# Antibody Fv variants against a halobacterial DUF2249 domain-containing protein

Target, the DUF2249 domain-containing protein from Halobacteria: MQSPETVVDGTNAPSDRPRTVIDVRSLGPPEPLKNTLEKLVELPDETVLVQRNDRVPQFLFPKLEDRGYAYETVEGGEASDDSEGRSPSSGRTQSGDEVVTVIWRP

Starting Fv, with heavy (H:) and light (L:) chains each numbered sequentially: VH: QVQLVQSGAEVKKPGSSVKVSCKASGYTSSDPSIEWVRQAPGQGLEWMGIIYLFINDQDYNQRFKGRVTITADESTSTAYMELSSLRSEDTAVYYCARRATPEVHALTLWGQGTLVTVSS VL: DIVMTQTPLSLSVTPGQPASISCRSSQSLVGSTGRNYLHWYLQKPGQSPQLLIYEASNRLSGVPDRFSGSGSGTDFTLKISRVEAEDVGVYYCMQLLEAPYTFGQGTKLEIK

Predicted structure:
Amino acid sequence: MQSPETVVDGTNAPSDRPRTVIDVRSLGPPEPLKNTLEKLVELPDETVLVQRNDRVPQFLFPKLEDRGYAYETVEGGEASDDSEGRSPSSGRTQSGDEVVTVIWRP
Amino acid sequence: QVQLVQSGAEVKKPGSSVKVSCKASGYTSSDPSIEWVRQAPGQGLEWMGIIYLFINDQDYNQRFKGRVTITADESTSTAYMELSSLRSEDTAVYYCARRATPEVHALTLWGQGTLVTVSS
Amino acid sequence: DIVMTQTPLSLSVTPGQPASISCRSSQSLVGSTGRNYLHWYLQKPGQSPQLLIYEASNRLSGVPDRFSGSGSGTDFTLKISRVEAEDVGVYYCMQLLEAPYTFGQGTKLEIK
Repeated sequence: MQSPETVVDGTNAPSDRPRTVIDVRSLGPPEPLKNTLEKLVELPDETVLVQRNDRVPQFLFPKLEDRGYAYETVEGGEASDDSEGRSPSSGRTQSGDEVVTVIWRP
Repeated sequence: QVQLVQSGAEVKKPGSSVKVSCKASGYTSSDPSIEWVRQAPGQGLEWMGIIYLFINDQDYNQRFKGRVTITADESTSTAYMELSSLRSEDTAVYYCARRATPEVHALTLWGQGTLVTVSS
Repeated sequence: DIVMTQTPLSLSVTPGQPASISCRSSQSLVGSTGRNYLHWYLQKPGQSPQLLIYEASNRLSGVPDRFSGSGSGTDFTLKISRVEAEDVGVYYCMQLLEAPYTFGQGTKLEIK
């Protein structure tokens, strides 16, 4: 099972830092923005934050830049559906349309 | 319950500015933002921008960037939209709106609208 | 910008008859979880817009059963199974996937 954390390895983010995942796919605006910014305040500067979203968080990017974060967004990340979970056969919920944003302090 | 009450109609001259207020009866933890939408007479709806109350920051429709400023005063639970360099094409009803519950990811609560007429 | 196109722009319906309104987007509105960021509003004469259907097919609490939404991706439909006098107004679809958020041009529903 590919996790969103493995997406970090395909980005310019530091690959040797701790990684934390936040899943905002079920939240409506502005909650994804709010939860992401609040999480960043909690985290140590060396931690890479990985946000899972069901769309590109375009309003997040200027707020990250203003706060001195680097970021990369990957669409259709490596997260394969958990075929082992045998949850609904509709694997479309985590298919290649997933949007992962990797956020770190340069 | 929660209502959005806007300031009254205004008549303005070209080149001036207008500031429309939108007072909430209270802020809920489930919708920390206010959005602005306008409607020219006989026309459709046009999204103008949003203010995020939790960080006191905004995003704008690029068509209005530079002319629109959205602000909020938490002490009075009031948001404002200011549109500058008014033109006759800015004659419209201006609405504030918000998302009242976290389960509904759409604008569910709308102010009554404020008619702004721009004429010489 | 995502362009939202409604058809028809005007609709005259005999009371008790069905109505159907189409909304097409220039880009897919479906997210990775299968959710469609497409909403339907009714603006009754002299009133602010009111939400009817959110995320393509979910009826807001208090909206009559005669309203239903369907579709996915780029093609969406609002149906009214039996039009009543109170349904008069302008119907708008709205996308909330990508800013600037955009509306269709509106469909004016009248009783005839």

None of these binders has been made or assayed, so all structures and outcomes are predictions.

## H:Y52F

Replacing H:Tyr52 in CDR-H2 with phenylalanine is predicted to improve binding, and this mutant becomes the current lead. The ring stays against target Pro30, Leu33 and Lys63 and now reaches Phe59, as does nearby H:Ile50. Shedding the hydroxyl probably lets it settle more closely into this largely nonpolar patch.

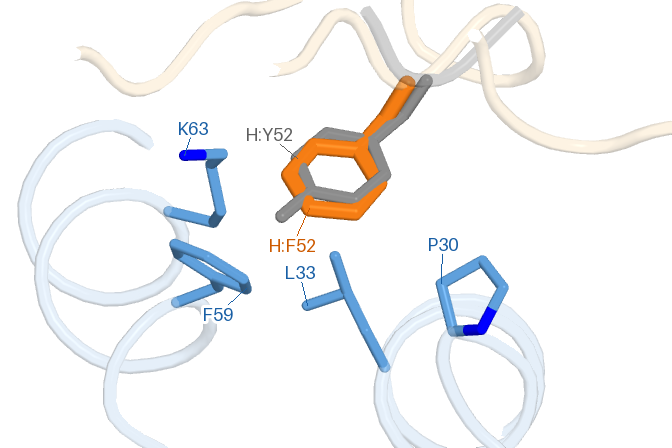
H:Y52F, with the old side chain in gray, the new one in orange, and target Pro30, Leu33, Phe59 and Lys63 in blue. The close-ups each come from a single predicted structure, whose polar contacts are dashed; the description keeps to bonds found in a majority of the models.

## H:F54L

With leucine in place of H:Phe54 in CDR-H2, the mutant ranks far lower than the current lead. The phenylalanine lies against target Leu33 and Lys34, whereas the mutant cannot be placed reliably on the target. A broad, flat ring may cover this helical surface in a way that a smaller, branched side chain cannot.

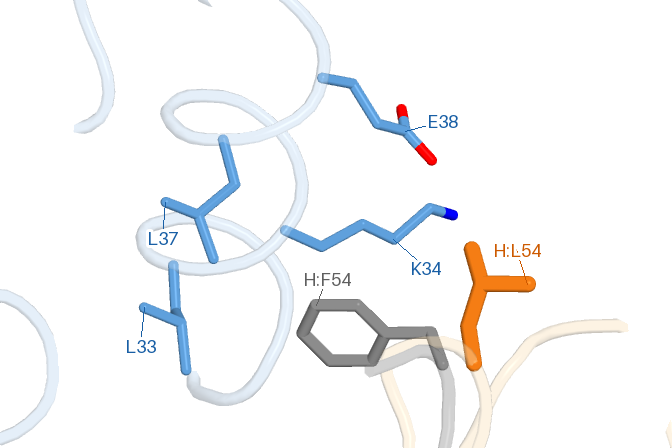
H:F54L beside target Leu33, Lys34, Leu37 and Glu38.

## H:I55P

Proline at the next CDR-H2 position brings a large predicted loss. It keeps the isoleucine's contacts with target Leu37 and Lys63 and adds Leu33, but H:Phe54 trades Leu33 for Glu38, and L:Arg35 loses its hydrogen bond to the target Arg25 backbone. Proline's constrained backbone may reshape the loop and displace the neighboring ring.

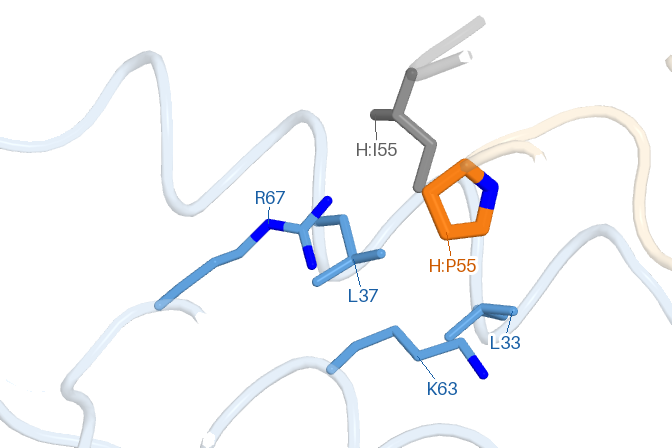
H:I55P with target Leu33, Leu37, Lys63 and Arg67.

## H:S33D

The predicted effect of aspartate at H:Ser33 in CDR-H1 is strongly negative. The serine only grazes target Pro30, and the mutant yields no dependable model of the complex. A larger, charged group may be hard to accommodate so near the nonpolar patch.

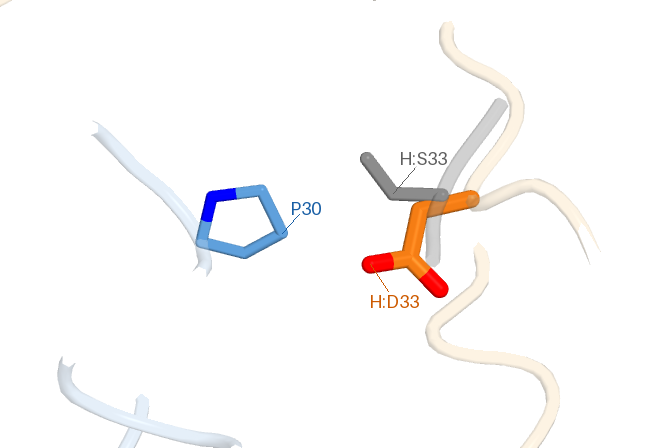
H:S33D, laid onto the earlier design's pose, near target Pro30.

## H:D57W

Exchanging H:Asp57 in CDR-H2 for tryptophan is predicted to impair binding severely. The aspartate forms a salt bridge with target Lys63, although it also sits near the like charge of Asp66. The mutant's binding geometry is uncertain, so the cause could be the missing charge, the added bulk or both.

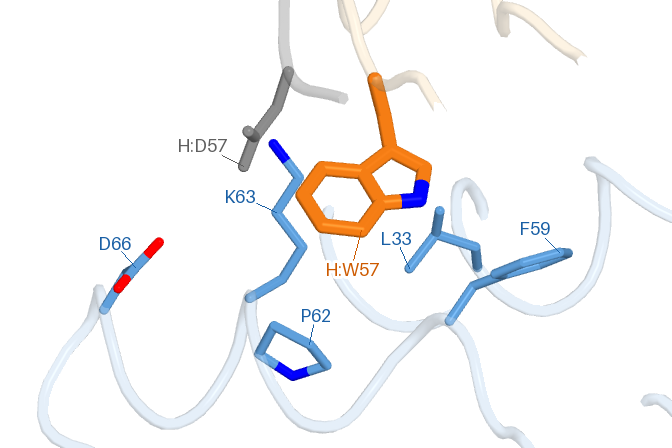
H:D57W with target Leu33, Phe59, Pro62, Lys63 and Asp66.

## H:F52I and L:L97N

Isoleucine at H:Phe52, combined with asparagine at L:Leu97 in CDR-L3, is inferior by the score. H:Ile52 still meets target Pro30, Leu33 and Phe59 but no longer reaches Lys63, while L:Asn97 rests against target Arg55 as the leucine does. L:Ser32 gains a backbone hydrogen bond with target Gly96, and L:Arg35 loses its bond to Arg25. Both replacements remove nonpolar surface, and either could be responsible.

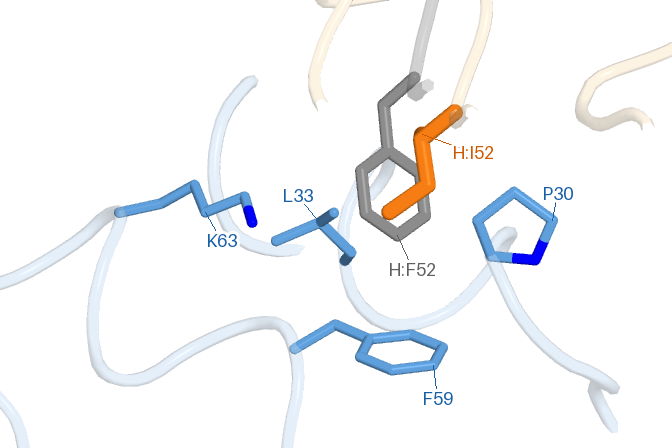
H:F52I among target Pro30, Leu33, Phe59 and Lys63.

## H:H105W

Tryptophan at H:His105 in CDR-H3 ranks higher and joins H:Y52F in the current lead. The histidine touches target Gly28 and hydrogen-bonds to its backbone. The indole gives up that bond but lies along the target loop from Ser26 to Pro29, and this wider coverage may account for the gain. Elsewhere, the L:Val30 backbone gains a hydrogen bond to target Ser95, while L:Arg35 loses its bond to Arg25.

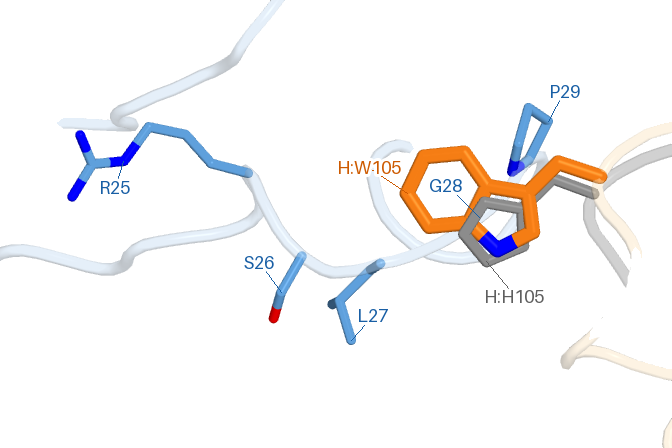
H:H105W beside the target loop from Arg25 to Pro29.

## L:Y37H and L:Y101V

Histidine at L:Tyr37 in CDR-L1 and valine at L:Tyr101 in CDR-L3 together leave the ranking about level, and neither is kept. The histidine retains the hydrogen bond to target Asp54 and touches Arg55 without bonding to it. The valine loses the tyrosine's contact with target Phe59, and CDR-L1 bonds to Ser95 and Gly96 also go. New hydrogen bonds from H:Gln58 to target Lys63 and from L:Ser32 to Asn53 may compensate.

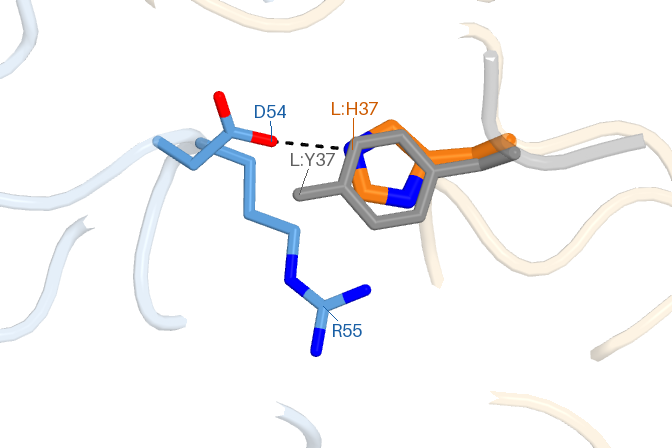
L:Y37H with target Asp54 and Arg55.

## H:W105D

Aspartate at H:Trp105 has an essentially neutral predicted effect, so tryptophan stays. Contact with the target loop shrinks to Pro29, and the CDR-L1 bonds to Ser95 disappear, but the carboxylate forms a salt bridge with target Arg55. Charge pairing here appears to be a workable alternative to broad packing.

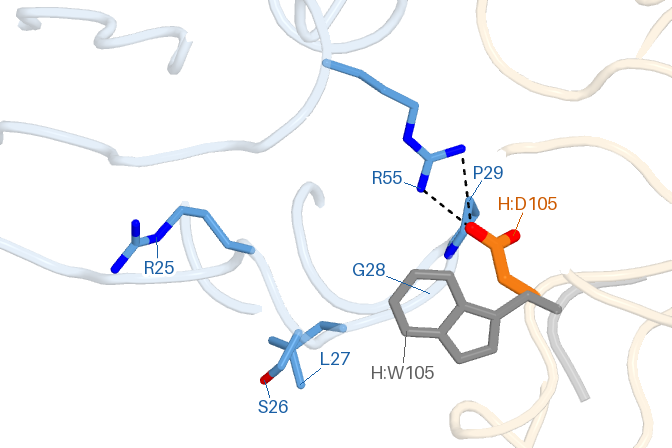
H:W105D with target Arg25 through Pro29 and Arg55.

## L:L29V

Shortening L:Leu29 in CDR-L1 to valine makes no clear difference by the score, and the current lead stands. The leucine only brushes target Ser95, and the valine has no consistent partner, so there seems little to lose. The H:Gln58 backbone gains a bond to target Lys63 without evident benefit.

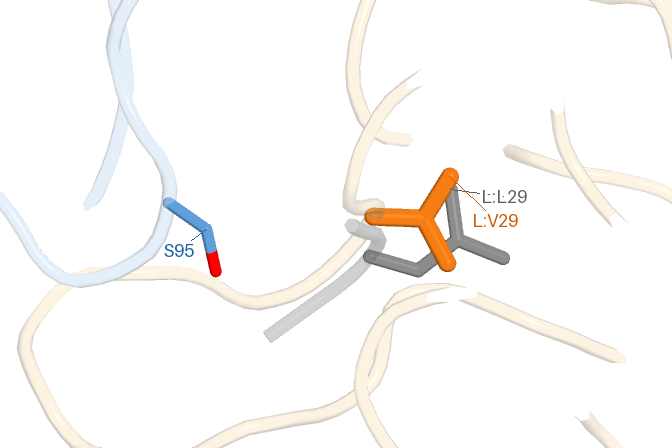
L:L29V near target Ser95.

## L:T33S

The mutant with serine at L:Thr33 in CDR-L1 ranks alongside the current lead and is not adopted. Serine keeps the side-chain and backbone hydrogen bonds to target Asp54 but loses threonine's packing against Arg25 and Asp54, suggesting that the methyl group is dispensable. Among other shifts, the salt bridge from H:Asp57 to target Lys63 drops out at no apparent net cost.

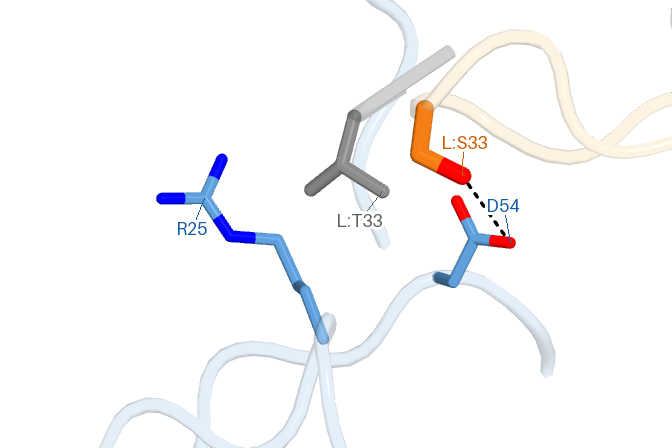
L:T33S with target Arg25 and Asp54.

## H:F52G

Glycine at H:Phe52 is far inferior by the score. It removes the ring that spans target Pro30, Leu33, Phe59 and Lys63, and no trustworthy bound arrangement emerges. An empty space and a looser loop are plausible causes, consistent with the milder loss in the isoleucine-containing mutant, which partly fills the site.

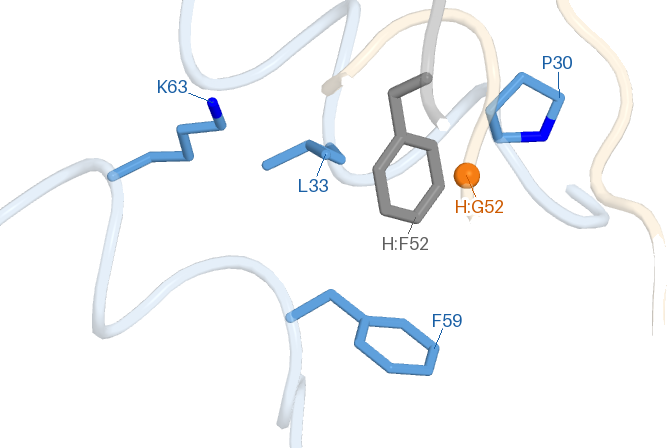
H:F52G among target Pro30, Leu33, Phe59 and Lys63.

## H:P32G

Changing H:Pro32 in CDR-H1 to glycine gives a predicted gain and is carried forward. The proline sits against target Pro30, which the glycine scarcely reaches, and hydrogen bonds to target Ser95 from the L:Ser28 side chain and L:Val30 backbone are lost. The contacts do not explain the result, though a freer backbone might relieve strain.

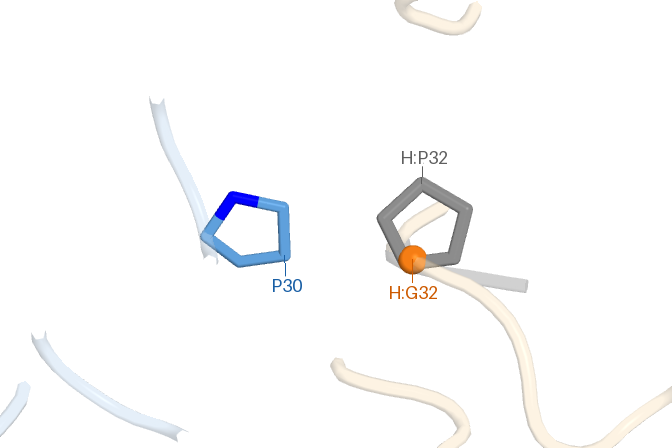
H:P32G beside target Pro30.

## H:F54H

Histidine at H:Phe54 ranks lower than the current lead. It holds on to target Leu33 and Lys34 but loses Pro30, and the L:Ser28 backbone lets go of target Ser95. Taken with the leucine mutant, this suggests that the position favors a ring that is both large and nonpolar.

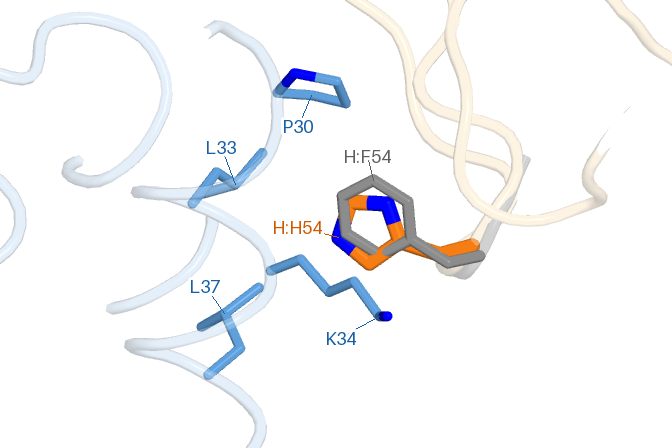
H:F54H with target Pro30, Leu33, Lys34 and Leu37.

## L:S28G and L:A99G

Glycines at L:Ser28 in CDR-L1 and L:Ala99 in CDR-L3 leave predicted binding about unchanged and are not retained. Their respective hydrogen bonds to target Ser95 and Gln58 use the binder's backbone, so they survive without side chains. The alanine's contact with target Phe59 goes, perhaps offset by new bonds from H:Arg99 to Pro29 and from L:Ser32 to Asp54.

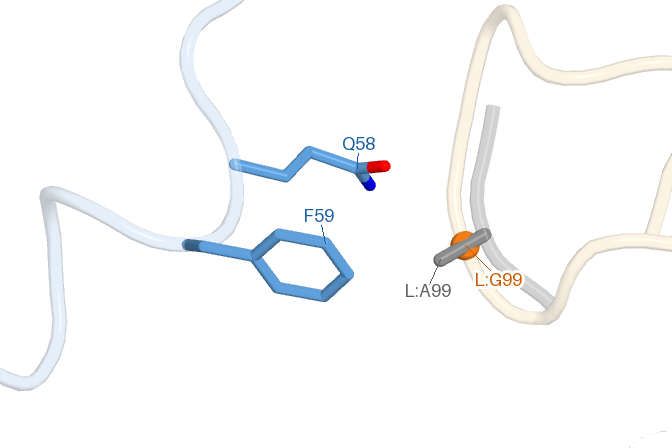
L:A99G with target Gln58 and Phe59.

## H:D57E

Lengthening H:Asp57 to glutamate is roughly equivalent by the score, and aspartate remains. The glutamate still lies against target Lys63 and near Asp66, but its salt bridge moves from Lys63 to Arg67. Given the tryptophan result, an acid seems to suit this position whichever basic partner it takes.

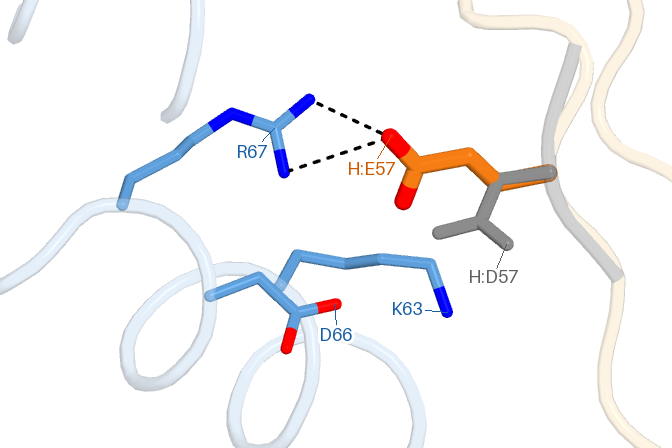
H:D57E with target Lys63, Asp66 and Arg67.

## L:S32A and L:L96E

Alanine at L:Ser32 in CDR-L1, together with glutamate at L:Leu96 in CDR-L3, is predicted to improve binding, and both are kept. L:Ala32 retains the serine's contacts with target Asp54, Asp97 and Glu98 and adds backbone hydrogen bonds to Asp54, while L:Ser28 loses its bond to Ser95. L:Glu96 preserves the backbone bond to target Arg55. Its charge may complement that arginine, although no salt bridge appears, and neither replacement can be credited alone.

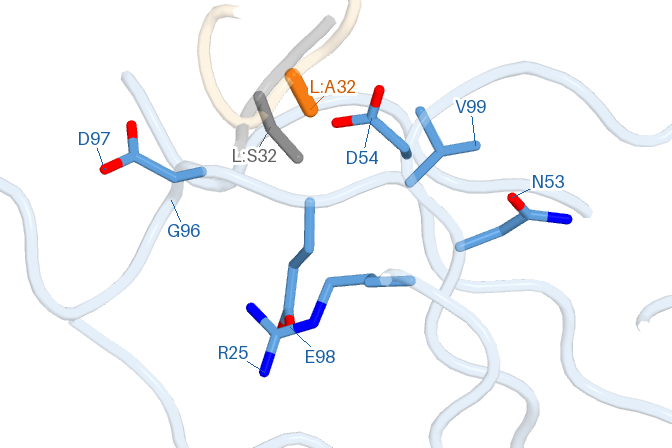
L:S32A with target Arg25, Asn53, Asp54 and Gly96 through Val99.

## H:P32G, H:Y52F, H:H105W, L:S32A and L:L96E combined

The best design overall carries these five replacements, ranks far higher than the start and has a confidently predicted interface.

Its sequence: VH: QVQLVQSGAEVKKPGSSVKVSCKASGYTSSDGSIEWVRQAPGQGLEWMGIIFLFINDQDYNQRFKGRVTITADESTSTAYMELSSLRSEDTAVYYCARRATPEVWALTLWGQGTLVTVSS VL: DIVMTQTPLSLSVTPGQPASISCRSSQSLVGATGRNYLHWYLQKPGQSPQLLIYEASNRLSGVPDRFSGSGSGTDFTLKISRVEAEDVGVYYCMQELEAPYTFGQGTKLEIK

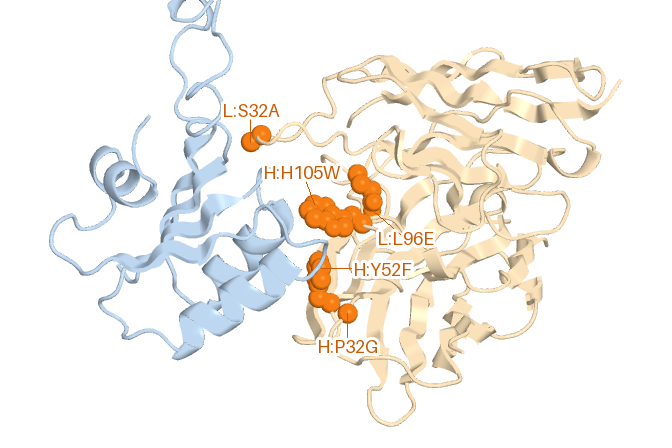
The final complex, with the target in pale blue, the binder in pale orange and side chains that differ from the start as orange spheres.

The predictions favor a nonpolar CDR-H2 core against target Pro30, Leu33, Leu37 and Phe59, supplied by H:Phe52, H:Phe54 and H:Ile55. Beside it, they favor an acid at H:57 to pair with target Lys63 or Arg67. H:Asp59 also pairs with Lys63, though no mutant varies it. Glycine is preferred to proline at H:32, and H:105 does well with tryptophan along the Ser26 to Pro29 loop or aspartate facing Arg55.

On the light chain, the favored pattern is hydrogen bonding to target Asp54, Arg55 and Gln58, much of it through the backbone, with L:Ala32 and L:Glu96 taken as a pair. Several smaller side chains are tolerated on this chain. The predictions argue against shrinking the rings at H:52 or H:54, or placing proline at H:55, aspartate at H:33 or tryptophan at H:57.